# Substitutions in a minibinder against TrmB

The target is a TrmB transcriptional regulator from the TACK group.

Target sequence: MDWEDLLIEAMKSKTRVRILKYIINAGGANISRISRELGISYTSAERNLEALSKAGILEEVKLGRVRVYKMGEGESIIKLIKCLTGRD

Starting binder sequence: DLFEIVKKEPVEAFDELRKEGKVSLKNVAEKSREIYKKYHKEYSALKMLNIFLSAIEDDDEAMKDFERLAQ

Predicted starting complex, target first:
């Protein structure tokens, strides 16, 4: 996924922007916490978190049965940051 | 509050691009890099992303721009 697609995936809806802001500030969150803190349905939170994880912007970490999402550390997030800052 | 002051930079940049008919992913990225150069000593890259996201969230016109670009 190139940097244009990543920028769009991160910013194409208010819900995605709000999710990313929350995770950046909190360090990570499970789906239920995202749903509760942002006032969105569990299904909406799950769908957006899964899409951001498939893009590589977020990373899913399983802690037992709990699905926790944090900022990714792979190529996708590096590309996104590089396009917005001009550095690695 | 430095965060609130810096957050105005992306809002002003989006407004400028919009007035000139130049809203595009390339031009948004260029504006973001210009703002990052100003504040990279005070803010990490991730913190600057957070500032950018906060500006977009607070600016309905910027959200409309990105929704349109996503089509």
């Amino acid at each position: 996924m190139d940097w244009e697609d990543l920028l769009i995936e991160a910013m194409k809806s208010k819900t995605r922007v709000r999710i990313l802001k929350y995770i950046i500030n909190a360090g990570g969150a499970n789906i239920s916490r995202i749903s509760r803190e942002l006032g969105i349905s569990y299904t909406s939170a799950e769908r957006n978190l899964e899409a951001l994880s498939k893009a590589g912007i977020l990373e899913e970490v399983k802690l037992g049965r709990v699905r926790v999402y944090k900022m990714g550390e792979g190529e996708s997030i590096i590309k996104l940051i590089k396009c917005l800052t001009g550095r690695d | 509050d430095l965060f609130e002051i810096v957050k105005k930079e992306p809002v002003e940049a989006f407004d400028e691009l919009r007035k000139e008919g130049k809203v595009s992913l390339k031009n948004v990225a260029e504006k973001s890099r210009e703002i990052y150069k100003k504040y990279h000593k005070e803010y990490s890259a991730l913190k600057m992303l957070n500032i950018f996201l906060s500006a977009i969230e607070d600016d309905d016109e910027a959200m409309k721009d990105f929704e349109r670009l996503a089509q």

No binding was measured; all structures and outcomes described here are computed predictions.

Trial 1. Relative to the parent (the best design so far, here the starting binder), A70I greatly weakens the predicted association. Alanine at this position in binder helix 4 rests against target I8 and K12, and isoleucine meets the same residues. The branched side chain gains no new partner and is probably too bulky for the space, so A70 stays.

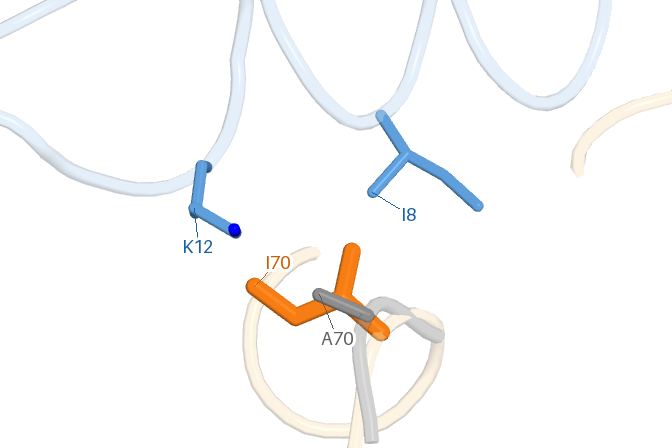
A70I beside target I8 and K12, with the old side chain gray, the new one orange and target residues blue. The close-ups each come from a single predicted structure, whose polar contacts are dashed; the description keeps to bonds found in a majority of the models.

Trial 2. After L53E, modelled binding moves sharply downward. In the parent, L53 of helix 3 nestles among target M11, V17, L20 and K21, whereas the variant cannot be placed reliably on the target. Burying a carboxylate in this largely nonpolar patch is the likely cost, and leucine is retained.

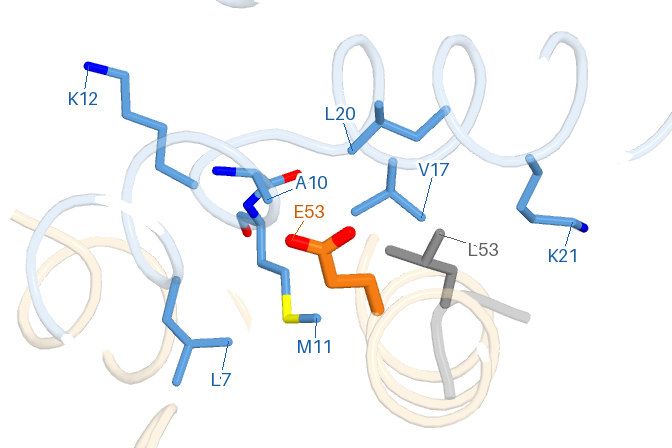
L53E laid onto the parent's pose, with target L7, A10, M11, K12, V17, L20 and K21.

Trial 3. The S32M variant keeps about the predicted strength of the parent. S32 in helix 2 touches target L84 and hydrogen-bonds to its backbone. Methionine gives up that bond but reaches target M11 as well as L84. Elsewhere, binder F52 gains contact with L84, while binder R33 loses its backbone bond to L84 and binder Y36 its packing against target R87. Gains and losses seem to cancel, and the substitution is not adopted.

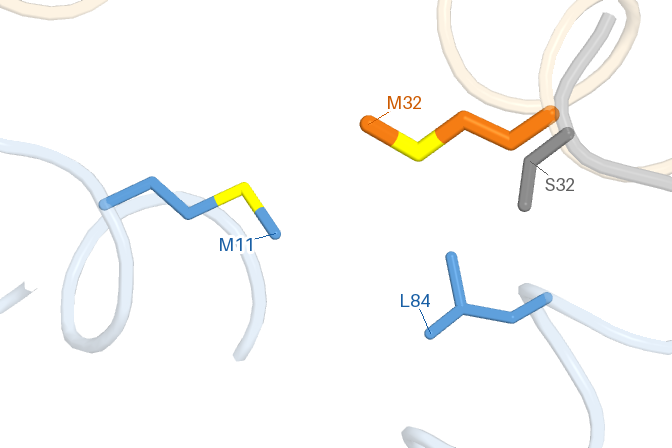
S32M with target M11 and L84.

Trial 4. When L25E/Y36T is put into the binder, predicted affinity falls steeply, and no dependable binding mode emerges. In helix 2 of the parent, L25 lies against target W3, E4, L7 and I8, and Y36 contacts target T85 and R87. Glutamate may suit a greasy patch beside an acidic residue poorly, and threonine lacks the reach of tyrosine, but their effects cannot be separated. Both are discarded.

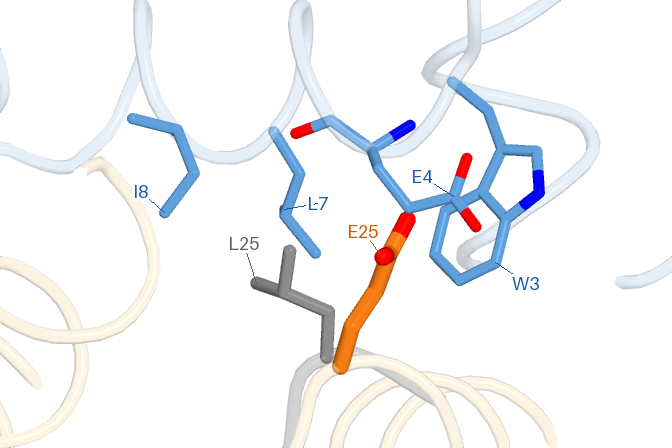
L25E laid onto the parent's pose, with target W3, E4, L7 and I8.

Trial 5. A45P is predicted to favor complex formation. A45 in helix 3 only grazes target I81 and T85, whereas proline settles against I81. The ring adds nonpolar contact and may also steady the local backbone by restricting its rotation. P45 is carried forward.

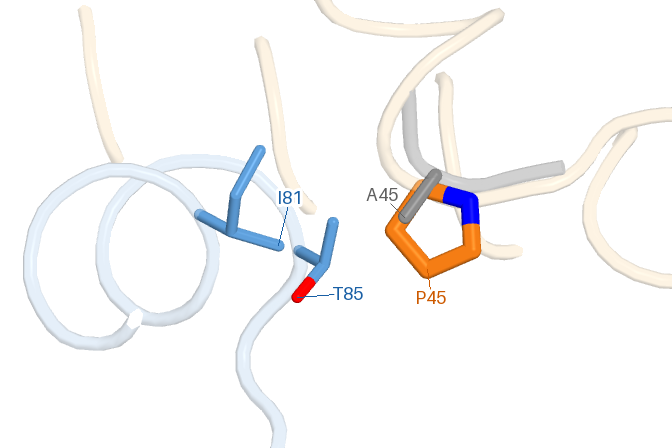
A45P with target I81 and T85.

Trial 6. Once Y36L is made, the modelled interaction is undermined. Both side chains touch target T85, but contacts shift elsewhere. Binder H40 and Y43 gain target R87, and binder M48 gains T85, while binder L25, L46 and S54 lose their packing against target W3, I24 and K21, respectively. Tyrosine may help seat the binder across the whole site, and it stays.

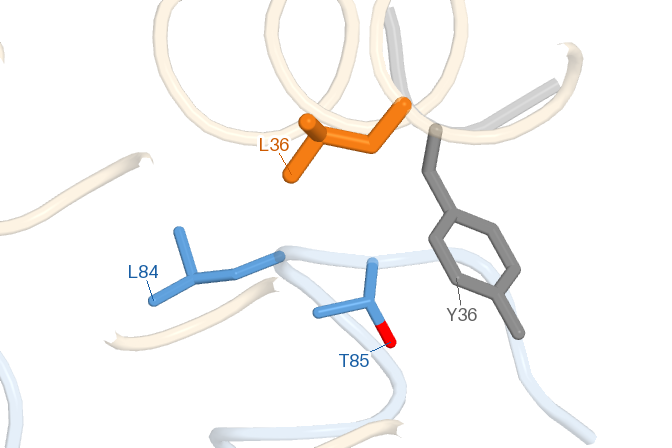
Y36L with target L84 and T85.

Trial 7. Relative to the parent, M48Y greatly strengthens the predicted association. M48 in helix 3 has no lasting contact with the target, but tyrosine lies against target L84 and T85. Binder R33 also gains packing against target C83, although binder I56 loses target M11. The broad, rigid ring plausibly covers surface that flexible methionine leaves open. Y48 joins the parent.

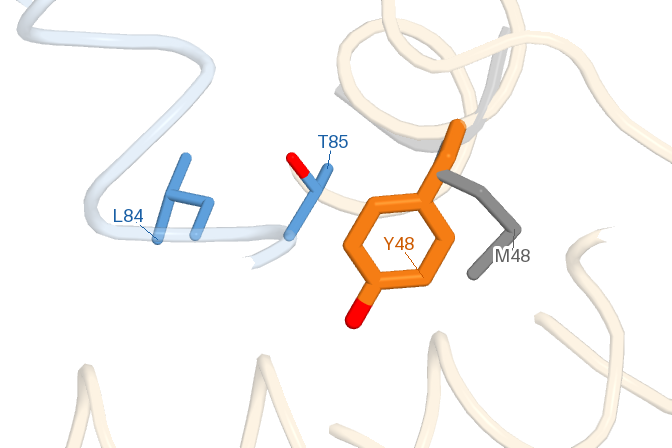
M48Y with target L84 and T85.

Trial 8. Computed binding moves downward after M63N/L69V. In helix 4, M63 lies along target S13 and K14; asparagine keeps these partners, adds target K12 and hydrogen-bonds to the backbone of target M11. Binder L69 brushes target I8, a contact that valine does not sustain. Further contacts appear with target K14 and V17, so the contacts do not readily explain the decline. Neither substitution is kept.

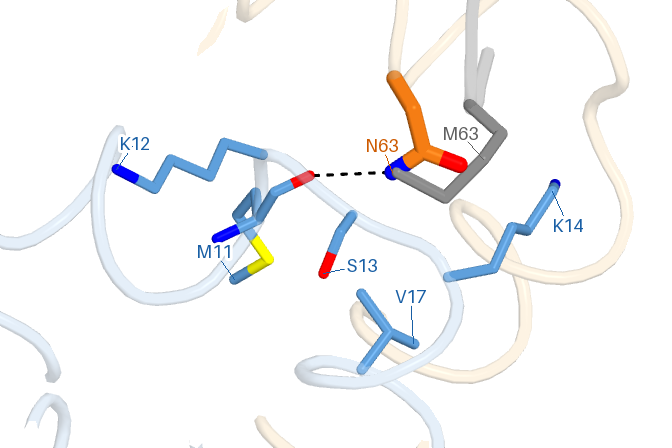
M63N with target M11, K12, S13, K14 and V17.

Trial 9. The interaction made by the R33Q variant is predicted to be about as strong as the parent's. Like arginine, glutamine in this helix 2 position hydrogen-bonds to the backbone of target C83 and L84 and touches C83, T85 and G86, losing only the packing against L84. The positive charge therefore appears dispensable, but with nothing gained, R33 remains.

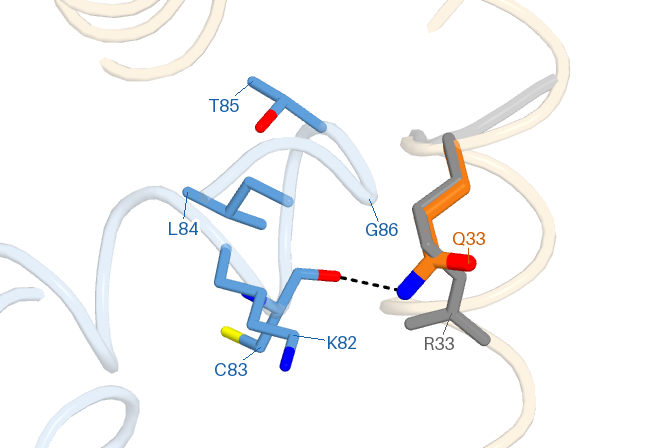
R33Q with target K82, C83, L84, T85 and G86.

Trial 10. With N50F/F66M in the binder, predicted affinity rises. N50 in helix 3 touches target I24 and hydrogen-bonds to target N25; phenylalanine keeps I24 and trades the bond for packing against target K21. In helix 4, methionine retains the contact of F66 with target M11 but loses target L7, and elsewhere binder E57 gains target K14. The larger nonpolar surface at position 50 may be responsible, though neither substitution is tested alone. Both are carried forward.

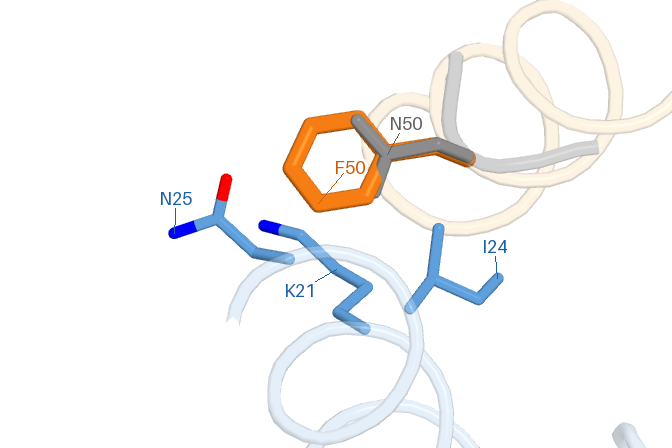
N50F with target K21, I24 and N25.

Trial 11. P45N is predicted to strongly disfavor complex formation. In this parent P45 only skims target I81, T85 and R87, yet the variant finds no reliable position on the target. Such light contacts hardly account for so large a loss, which suggests that the backbone constraint or nonpolar character of proline matters. P45 is retained.

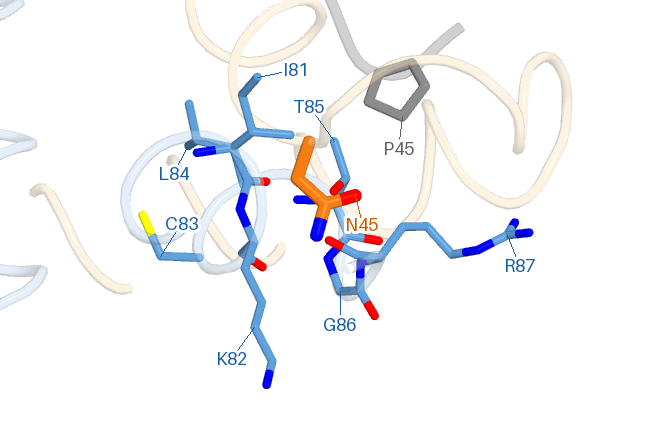
P45N laid onto the parent's pose, with target residues I81 through R87.

Trial 12. Once L49I is made, the modelled interaction is essentially preserved. L49 in helix 3 contacts target I24, whereas isoleucine contacts target I81 and L84. Binder F50 picks up target N25, and binder Y48 loses L84. This looks like an even exchange of packing, and the parent is unchanged.

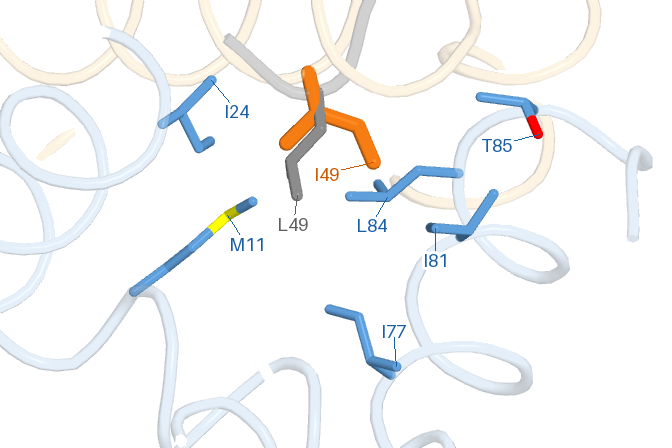
L49I with target M11, I24, I77, I81, L84 and T85.

Trial 13. Relative to the parent, S54D does not appreciably alter the predicted association. S54 in helix 3 hydrogen-bonds to target K21, and aspartate forms a salt bridge with the same lysine. The added attraction may be offset by the cost of stripping water from the charges. S54 stays.

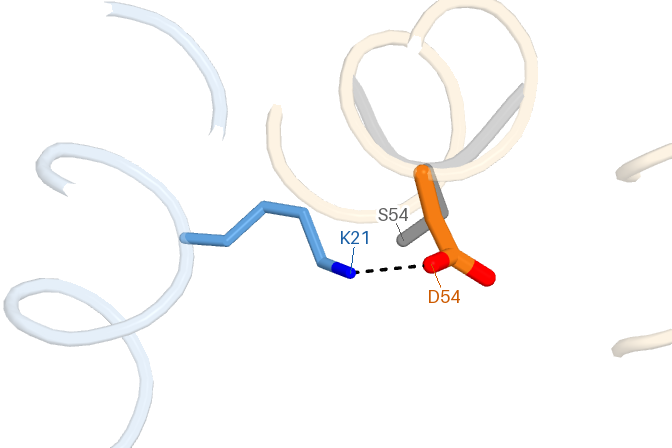
S54D with target K21.

Trial 14. Modelled binding moves downward after A29G/Y48M. A29 in helix 2 rests on target W3, whereas glycine merely grazes target C83. Restoring methionine at position 48 removes the contacts of tyrosine with target L84 and T85, and binder R33 and F52 also lose packing against L84. Trial 7 suggests that the reversion is costly; glycine may additionally loosen the helix, but its share is unknown. Both are discarded.

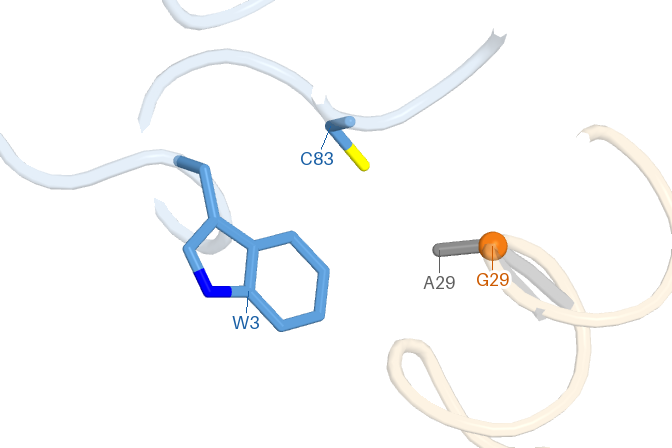
A29G with target W3 and C83.

Trial 15. The F50W variant roughly matches the predicted strength of the parent. Both rings lie against target K21 and I24, and tryptophan adds a hydrogen bond to the K21 backbone. Phenylalanine apparently supplies the useful packing already, and it is retained.

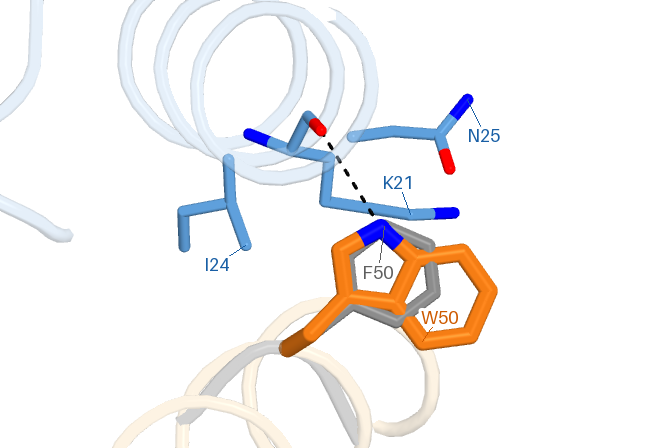
F50W with target K21, I24 and N25.

Trial 16. When Y48L/L53R is introduced, expected affinity falls sharply, and the binder's placement becomes uncertain. The pair removes the ring that covers target L84 and T85 and puts a charge where leucine meets target M11, V17, L20 and K21. Together with L53E, this fits a patch that accepts neither charge, although losing Y48 could also explain the drop. Neither substitution is kept.

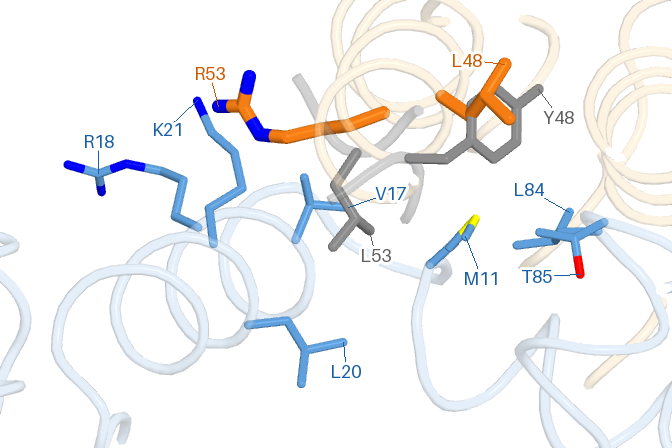
Y48L/L53R laid onto the parent's pose, with target M11, V17, R18, L20, K21, L84 and T85.

Trial 17. S32K is predicted to disfavor complex formation severely. Serine hydrogen-bonds to the backbone of target L84, while the lysine variant yields no trustworthy complex. Methionine, which is also long and lacks that bond, is tolerated in trial 3, so the likelier problem is a charge near the nonpolar target residues M11 and L84. S32 remains.

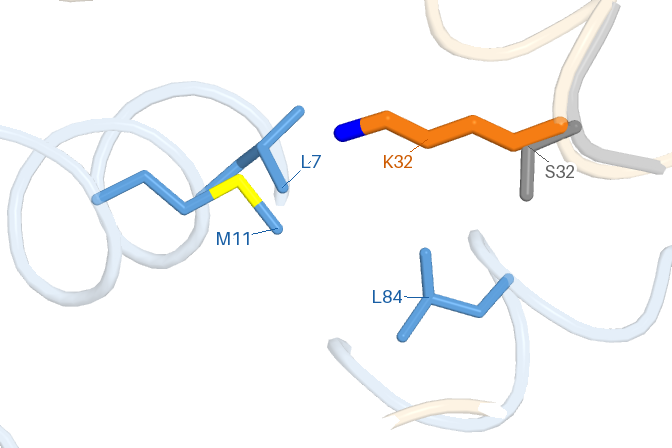
S32K with target L7, M11 and L84.

Trial 18. Once M63I/A70V is made, the computed interaction is weakened. Isoleucine at position 63 keeps target S13 but loses target K14, which forms a new salt bridge with binder D60. Valine at position 70 meets target I8 and K12, as alanine does. Crowding there would agree with trial 1, but the shorter reach at position 63 may also contribute. The parent is unchanged.

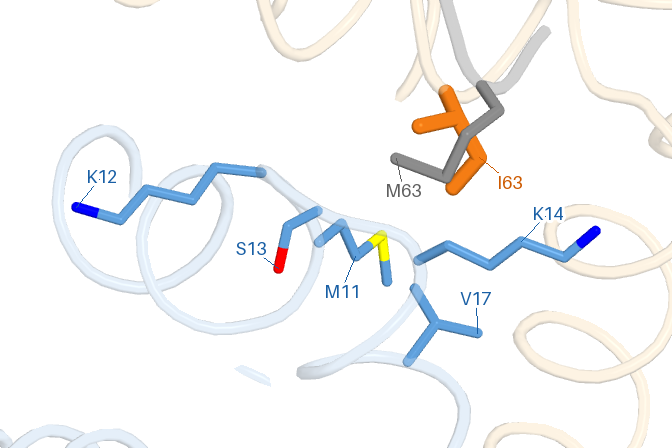
M63I with target M11, K12, S13, K14 and V17.

Trial 19. Relative to the parent, R33E/L46Y greatly weakens the predicted association, leaving no well-defined binding mode. In the parent, R33 hydrogen-bonds to the backbone of target C83, and L46 of helix 3 touches target I24. Unlike arginine and glutamine, a glutamate side chain normally cannot donate a hydrogen bond to a carbonyl, while tyrosine may crowd I24. Either could be responsible, and both are discarded.

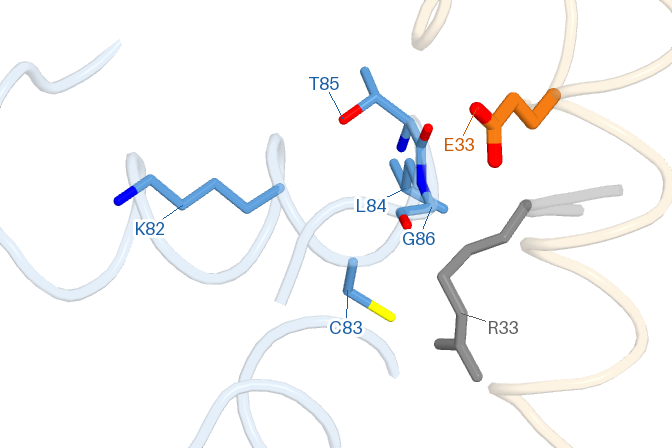
R33E with target K82, C83, L84, T85 and G86.

The best design overall is that of trial 10. It carries A45P/M48Y/N50F/F66M and is predicted to bind far better than the starting binder, through a confidently modelled interface.

Final binder sequence: DLFEIVKKEPVEAFDELRKEGKVSLKNVAEKSREIYKKYHKEYSPLKYLFIFLSAIEDDDEAMKDMERLAQ

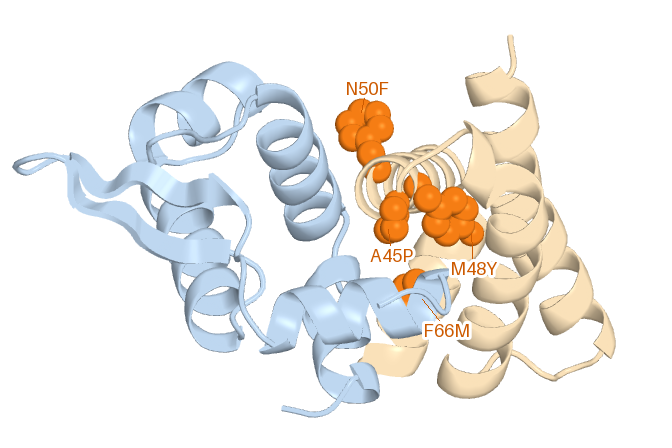
The final complex, with the target pale blue, the binder pale orange and side chains that differ from the start as orange spheres.

Against this target, the predictions favor a nonpolar center, with binder L53 among target M11, V17, L20 and K21, and binder F52, I56 and M66 also meeting M11. Around it, they favor tyrosine at binder position 48 against target L84 and T85, proline at 45, and tyrosine over leucine at 36. Either phenylalanine or tryptophan serves at 50, leucine or isoleucine at 49, and a hydrogen-bond donor, arginine or glutamine, at 33. Evidence for keeping binder L25, A29, L46 and M63 comes only from paired substitutions, and the salt bridges from binder E57 to target R18 and K21 are untested.

The predictions disfavor charge facing the nonpolar surface, most clearly at binder positions 53 and 32 and possibly at 25. They also disfavor asparagine at 45 and branched bulk in place of alanine at 70. An added hydrogen bond at 50 or salt bridge at 54 brings no clear predicted gain, whereas every favored variant adds packing against the target.